The target is a glyoxalase/bleomycin resistance protein/dioxygenase from Eubacteriales, possibly a single domain of it. The site combines a partly hydrophobic face of β-strands with neighboring proline-rich loops, and the binder is a 91-residue minibinder.

Target sequence: MKFIFATLHVKNLEESIQFYENIVGMKLARRFPGGPHTEIVFMADGPAEIELICNTEAEPVVYGECPSLGLSVEDLDQAMGHMKEQGVEIVSGPFQPNPNTRFFFIHDPDGVNLEIIEKK

Starting binder: HRDSFSADEQRRLRGAAPLAQRLLREDLGKGSPQIDRVVSRWIELAAEDARGYDSPYEVVRDLLEQLGYSPADIQYVLDRLVEAGHIDADQ

Folding the sequences together gives this model.
Amino acid sequence: MKFIFATLHVKNLEESIQFYENIVGMKLARRFPGGPHTEIVFMADGPAEIELICNTEAEPVVYGECPSLGLSVEDLDQAMGHMKEQGVEIVSGPFQPNPNTRFFFIHDPDGVNLEIIEKK
Amino acid sequence: HRDSFSADEQRRLRGAAPLAQRLLREDLGKGSPQIDRVVSRWIELAAEDARGYDSPYEVVRDLLEQLGYSPADIQYVLDRLVEAGHIDADQ
């Protein structure tokens, strides 16, 4: 088996696109209708993709507090500075469980947990 | 400081995570799913790379200090993890 994408149901498609482009640095790969009130977008970072599904008539999805998406960065201090500049709250951290590893957490617009991790 | 923990130390330390989470949540009433996530990630990363620690005991102590728990709560958790055989007592 190969992992190819994860699917997120989002309340506001344009807000989620802007988040994954500007905060995470992914690119919009494709966008198409999924039905009368539904749009589907794939955000890509090389081979890894996030599928965003927005149905404007659906109730917002409540994500449990345990699911988390992991994203790597080369410089955690720069990443934290970027979050502050963009008005993204740092939910917890930074944490350093060993000299070569630091990480912190943010939420996406729908409350999906993101772990931002630096490994040297 | 050490370069690595033994395979037995790593296995026991990883097993400490669920108990630490339960102690914080149920006994102390100071847990949350966010805290559980931090506990799991910290312990796994420190067990893989022991640099910066002299013992698994220090891994758990440092974790709980970074999370902002009181010294009394930290000692309570550490004592229970030692009793359960997940970590050895402070050296």

All structures and binding outcomes here are computational predictions, with no experiments behind them. Each trial changes the parent, meaning the best binder so far, and is compared with it.

## Trial 1

How does the binder fare with phenylalanine in place of Val38, threonine in place of Asp49 and tyrosine in place of Arg51? Val38, in helix 2, touches target Phe95 and Phe105, while loop residues Asp49 and Arg51 touch target Asn98 and Pro99, respectively.

It ranks far worse, with no reliable binding pose. A ring at 38 may crowd the target's phenylalanines, though any of the changes could be responsible.

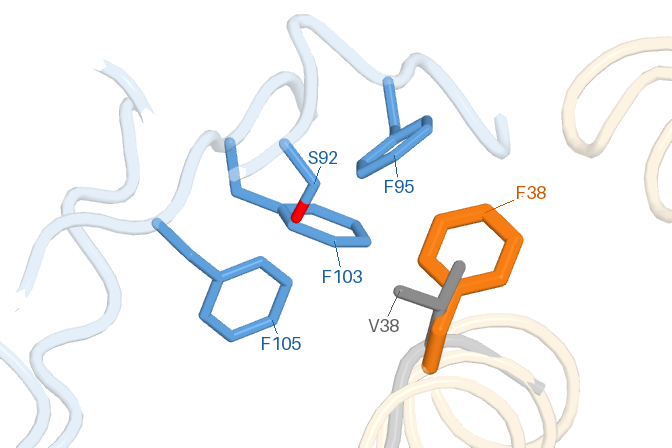
Phenylalanine in place of Val38 near target Phe95 and Phe105, with the old side chain gray, the new one orange and target residues blue. Only one of the repeated predictions is pictured each time, with dashes for its possible hydrogen bonds; the discussion ignores those that don't recur across predictions.

## Trial 2

What follows from glutamine in place of Arg41 and threonine in place of Asp49? Arg41, in helix 2, lies against target Phe103 and forms a salt bridge with target Glu115; Asp49 touches target Asn98.

The variant ranks far worse and cannot be placed confidently. Neutral glutamine cannot keep the salt bridge, a plausible cause, but Thr49 is also suspect.

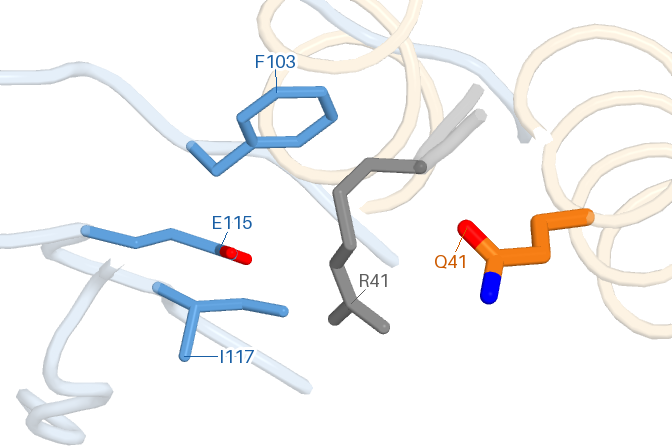
Glutamine in place of Arg41, overlaid on the parent's pose near target Phe103 and Glu115.

## Trial 3

What about isoleucine in place of Gln34 and tyrosine in place of Asp49? Gln34, in helix 2, hydrogen-bonds to target Ser92, and Asp49 meets target Asn98.

This ranks far worse, leaving the pose uncertain. Isoleucine's side chain cannot hydrogen-bond, which may matter, although every variant so far has also lost Asp49.

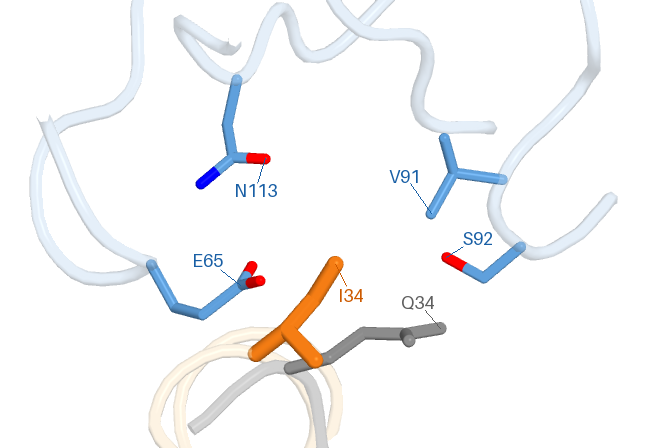
Isoleucine in place of Gln34, near target Val91 and Ser92.

## Trial 4

Arg51 rests on target Pro99. What does serine in place of Arg51 do?

It ranks better and becomes the parent. Ser51 still touches that proline, so the contacts do not explain the gain; a small polar residue may simply suit this loop.

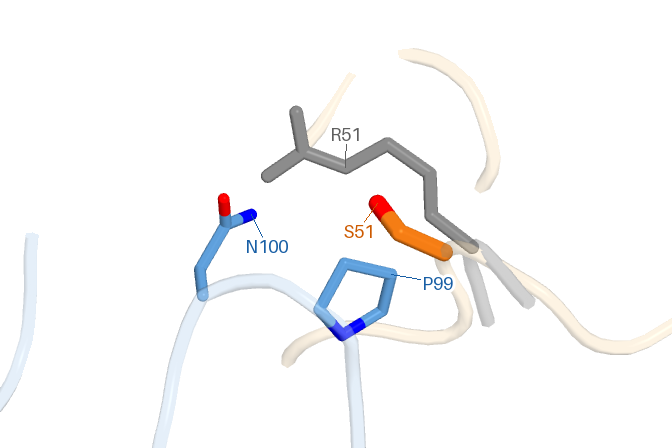
Serine in place of Arg51, near target Pro99 and Asn100.

## Trial 5

How do valine in place of Trp42 and leucine in place of Ser51 fare? Trp42, in helix 2, covers target Phe95, Gln96 and Pro97, and Ser51 touches target Pro99.

The pair ranks far worse, and no dependable pose emerges. Valine probably covers too little of the target loop, but leucine may contribute.

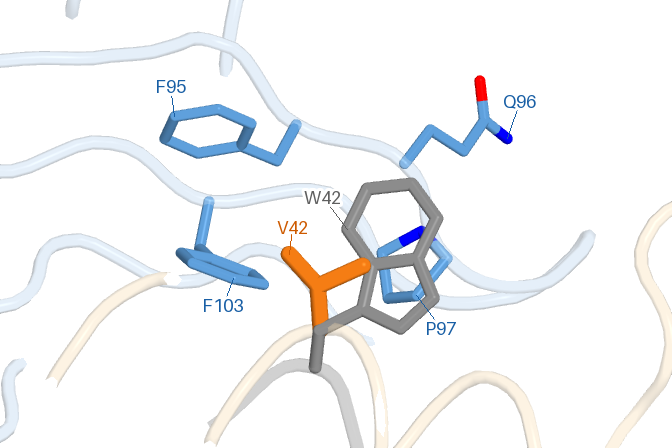
Valine in place of Trp42, near target Phe95, Gln96 and Pro97.

## Trial 6

Val38 sits against target Phe95 and Phe105. What happens with threonine in place of Val38?

The ranking is about the same, and the parent stays. Thr38 touches only target Phe95, but its valine-like branched shape may make up for its added polarity.

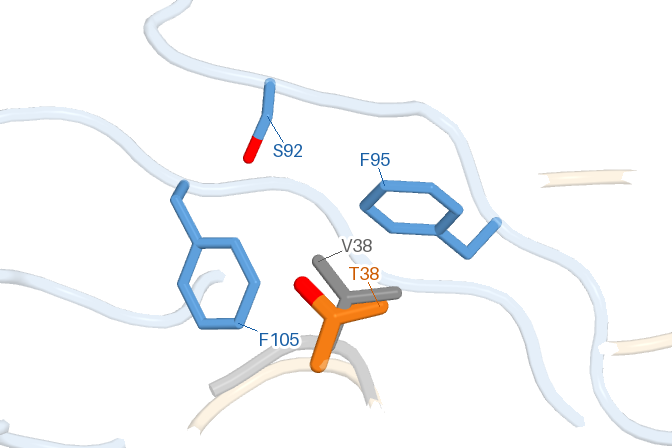
Threonine in place of Val38, near target Phe95 and Phe105.

## Trial 7

Glu58, in helix 3, has no lasting contact with the target. What comes of alanine in place of Glu58?

The variant ranks about level with the parent and is not kept. Alanine makes no steady contact either, which likely explains the tie.

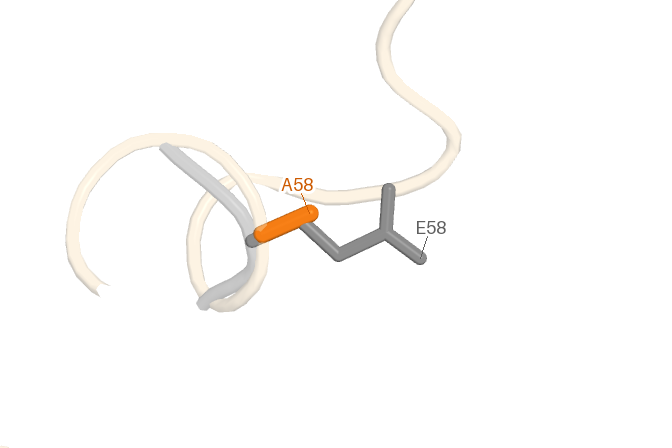
Alanine in place of Glu58, with no target residue close enough to draw.

## Trial 8

What if the binder has phenylalanine in place of Trp42, glutamine in place of Glu44 and alanine in place of Glu58? Trp42 spans target Phe95, Gln96 and Pro97; neither glutamate steadily touches the target.

This ranks better, and all three changes carry forward. Phe42 touches target Gln96 and Pro97, while Gln44 and Ala58 make no steady contact. Binder Ala46 now reaches target Pro97, and binder Gln66 packs against target Gln96 and hydrogen-bonds to its backbone, though binder Glu48 loses a salt bridge to target Lys119. The smaller ring may let the helices settle closer, but its effect is not isolated.

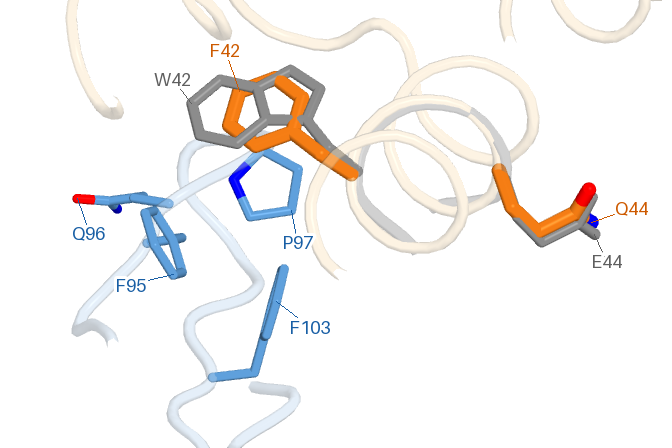
Phenylalanine in place of Trp42 and glutamine in place of Glu44, with target Phe95, Gln96 and Pro97.

## Trial 9

How does the design respond to glutamine in place of Arg41, valine in place of Phe42 and glutamate in place of Gln66? Arg41 pairs with target Glu115, Phe42 touches target Gln96 and Pro97, and Gln66, in helix 3, hydrogen-bonds to the target's Gln96 backbone.

It ranks far worse, without a trustworthy pose. Losing the positive charge, the ring or the amide could each be to blame.

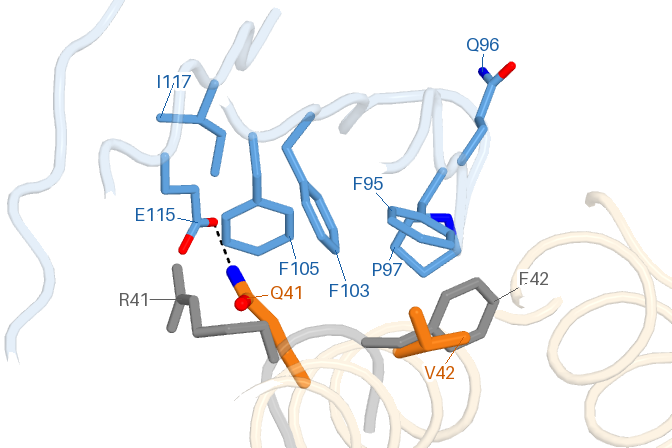
Glutamine in place of Arg41 and valine in place of Phe42, near target Pro97, Phe103 and Glu115.

## Trial 10

Gln66 leans on target Gln96 and bonds to its backbone. What is the effect of serine in place of Gln66?

The design ranks worse. Ser66 touches target Phe95 instead, apparently too short to make the hydrogen bond. Binder Asp49 and Tyr53 also lose hydrogen bonds to the target loop, and binder Leu45 leaves target Ile117, suggesting a wider shift.

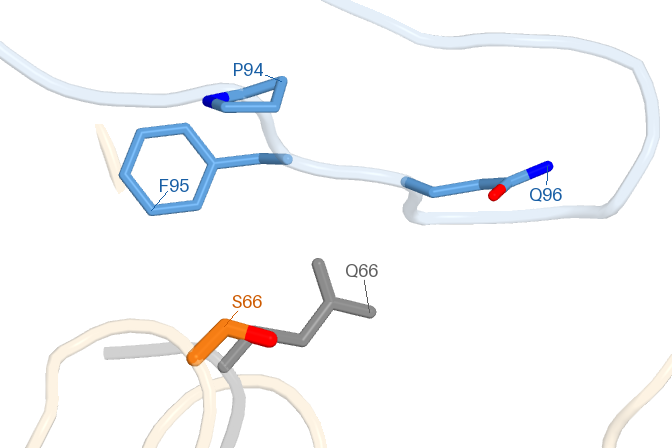
Serine in place of Gln66, near target Phe95 and Gln96.

## Trial 11

What results from threonine in place of Phe42 and valine in place of Tyr53? Both old rings touch target Pro97; Phe42 also meets target Gln96, and loop residue Tyr53 hydrogen-bonds to the proline's backbone.

Together they rank worse. Thr42 keeps only target Pro97, Val53 touches target Asn98, and binder Leu45 and Asp49 lose contacts with the same loop. Removing both rings probably leaves it poorly covered.

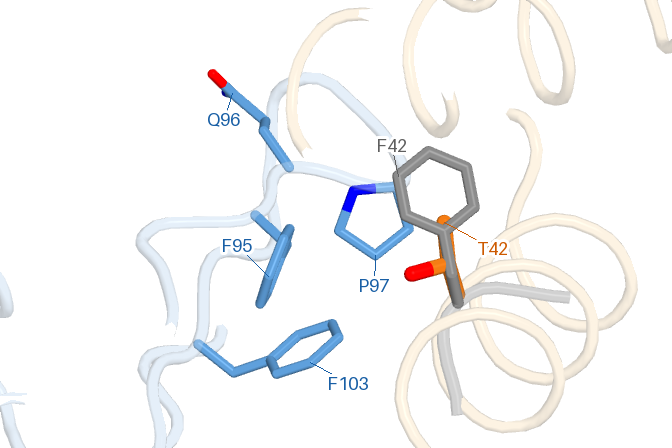
Threonine in place of Phe42, near target Gln96 and Pro97.

## Trial 12

Where does the binder land with isoleucine in place of Phe42, valine in place of Ala46 and glutamate in place of Gln66? These positions surround target Gln96 and Pro97, with Ala46 of helix 2 against the proline.

It ranks far worse, and its placement is unreliable. The branched side chains may fit poorly, and glutamate cannot donate a hydrogen bond as glutamine does.

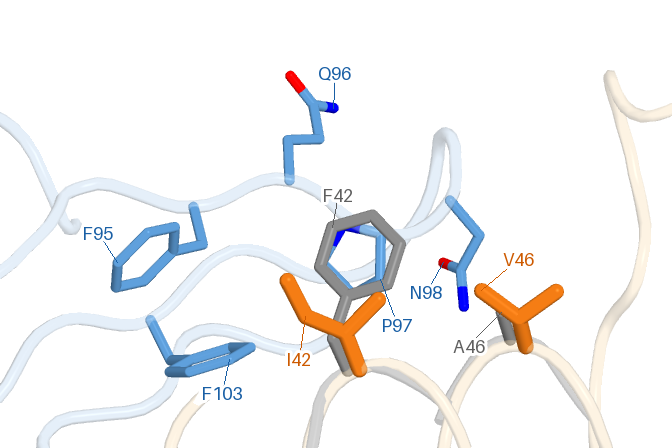
Isoleucine in place of Phe42 and valine in place of Ala46, near target Gln96 and Pro97.

## Trial 13

Arg41 lies on target Phe103 and pairs with target Glu115. How does tyrosine in place of Arg41 compare?

This single change ranks far worse. Tyr41 touches both residues, but a neutral hydrogen bond replaces the salt bridge. Binder Leu45 also loses target Ile117, and binder Asp49 its backbone bond to target Asn98. Positive charge seems important here, consistent with the glutamine variants.

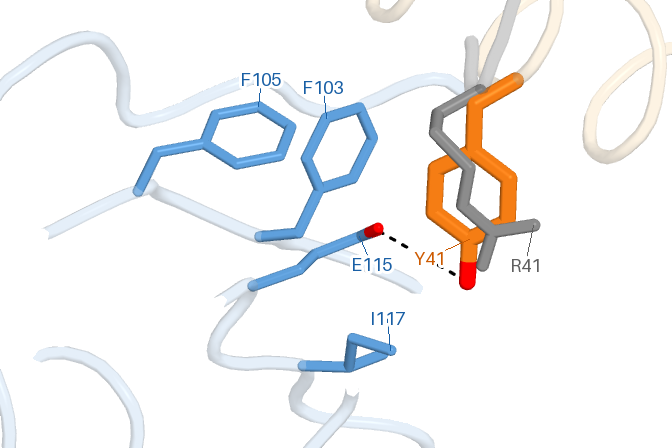
Tyrosine in place of Arg41, near target Phe103 and Glu115.

## Trial 14

What happens with leucine in place of Phe42 and phenylalanine in place of Leu67? Phe42 contacts target Gln96 and Pro97, and Leu67, in helix 3, contacts target Phe95.

The exchange ranks far worse and yields no convincing pose. Leucine may be a poor substitute for a flat ring, or Phe67 may crowd the target loop.

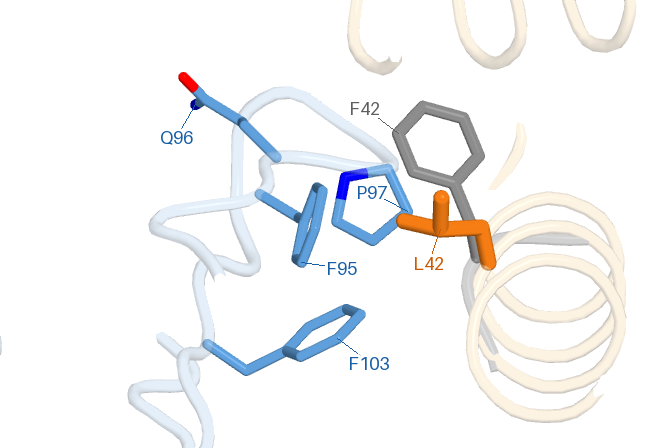
Leucine in place of Phe42, near target Phe95, Gln96 and Pro97.

## Trial 15

What about glutamate in place of Gln34, leucine in place of Arg41 and leucine in place of Gln66? Gln34 touches target Val91 and bonds to target Ser92, Arg41 pairs with target Glu115, and Gln66 bonds to target Gln96.

The result ranks far worse, with the pose unresolved. Neither leucine can make the old polar interaction, and losing Arg41 alone might suffice.

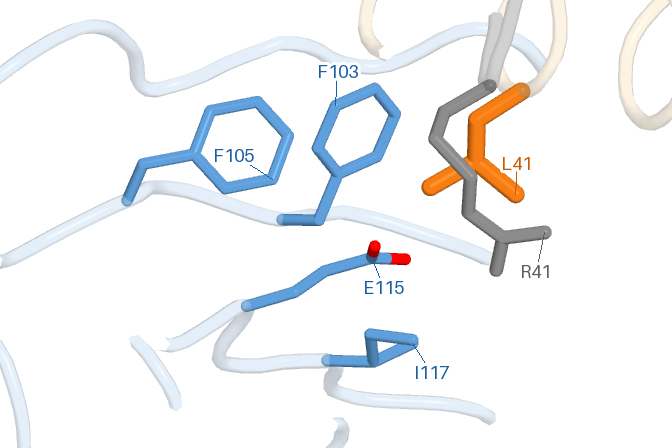
Leucine in place of Arg41, near target Phe103 and Glu115.

## Trial 16

How do alanine in place of Pro33 and tyrosine in place of Phe42 fare? Pro33, in helix 2, touches target Glu65; Phe42 touches target Gln96 and Pro97.

They rank worse. Ala33 keeps its contact, and Tyr42 adds target Phe95 and a hydrogen bond to the target's Gln96 backbone, while binder Gln66 stops packing against that residue. The hydroxyl may compete with Gln66, or proline's rigidity may be missed.

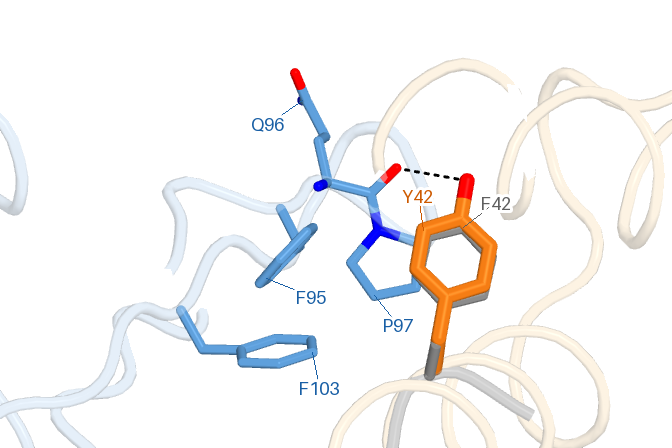
Tyrosine in place of Phe42, near target Phe95, Gln96 and Pro97.

## Trial 17

Gly52, in the binder's loop, only grazes target Pro99. What does leucine in place of Gly52 do?

It ranks far worse, even though Leu52 reaches target Gln96, Asn98 and Pro99. Distant contacts rearrange, and binder Arg37 loses a salt bridge to target Glu65. The bulk may tilt the binder, or the loop may need glycine's flexibility.

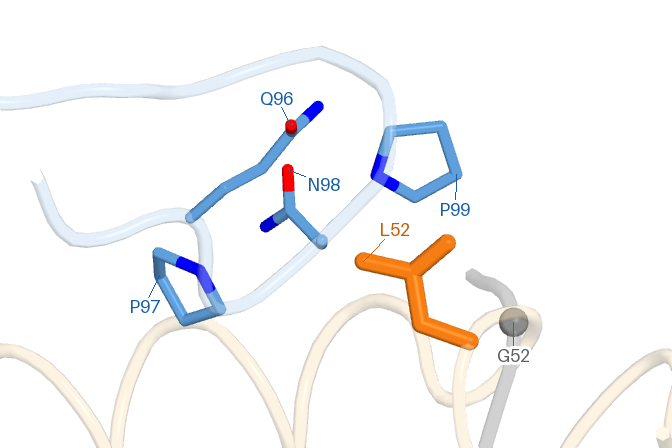
Leucine in place of Gly52, near target Gln96, Asn98 and Pro99.

## Trial 18

What follows from methionine in place of Leu45, proline in place of Ala46 and leucine in place of Gln66? Leu45, in helix 2, nestles among target Pro97, Thr101, Phe103 and Ile117; Ala46 touches target Pro97, and Gln66 bonds to target Gln96.

This ranks far worse, lacking any reliable pose. Proline may distort the helix, and Leu66 cannot keep the hydrogen bond, so methionine's own effect is unknown.

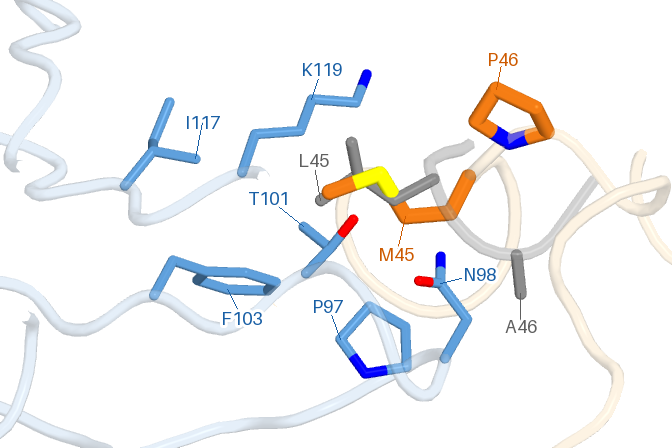
Methionine in place of Leu45 and proline in place of Ala46, near target Pro97, Thr101 and Phe103.

## Trial 19

How does the binder fare with isoleucine in place of Leu45 and leucine in place of Tyr53? Leu45 touches target Pro97, Thr101, Phe103 and Ile117, and its backbone bonds to target Asn98; Tyr53 rests on target Pro97 and bonds to its backbone.

It ranks better, and both changes are kept. Ile45 retains target Pro97, Thr101 and Phe103, and Leu53 meets target Asn98. Both hydrogen bonds disappear, as do some contacts of binder Ala46 and Asp49. The contacts do not explain the gain, and neither change can be credited alone.

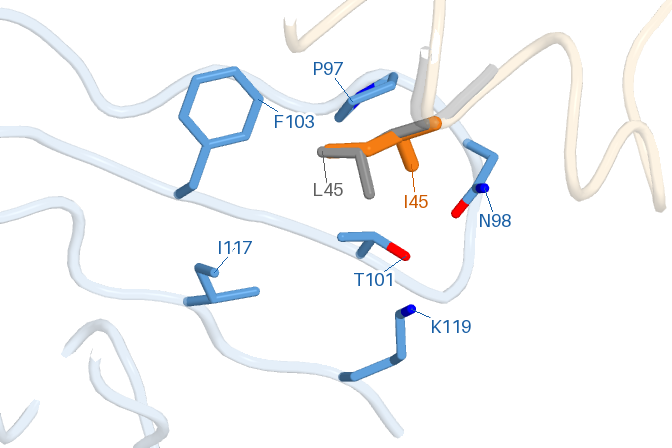
Isoleucine in place of Leu45, near target Pro97, Thr101 and Phe103.

## What the predictions favor

The best design, from trial 19, ranks far better than the start and has a confidently predicted interface. It carries Phe42, Gln44, Ile45, Ser51, Leu53 and Ala58.

Final binder: HRDSFSADEQRRLRGAAPLAQRLLREDLGKGSPQIDRVVSRFIQIAAEDASGLDSPYAVVRDLLEQLGYSPADIQYVLDRLVEAGHIDADQ

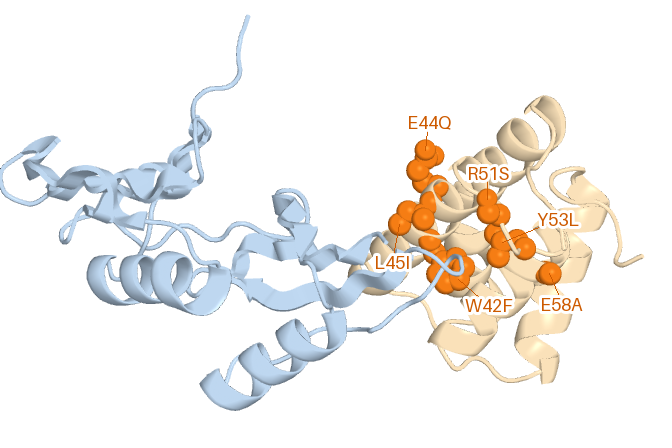
The final complex, with the target pale blue, the binder pale orange and side chains that differ from the start as orange spheres.

Binder helix 2 carries most of the interface. The predictions favor arginine at 41 against target Glu115, valine or threonine at 38 beside target Phe95, phenylalanine at 42 along target Phe95 to Pro97, and a branched hydrophobic residue at 45 against target Thr101 and Phe103. Binder Gln34 and Arg37 add polar links to target Ser92 and Glu65, though neither is tested alone.

Around the target's Phe95 to Pro99 loop, the favored binder has small residues at 51 and 52 and a long amide at 66, supported by Asp49, Leu53 and Leu67. The clearest things to avoid are losing the charge at 41, adding bulk at 52 and shortening Gln66. Replacing Asp49 or the ring at 42 also looks risky, although that evidence comes only from combined changes.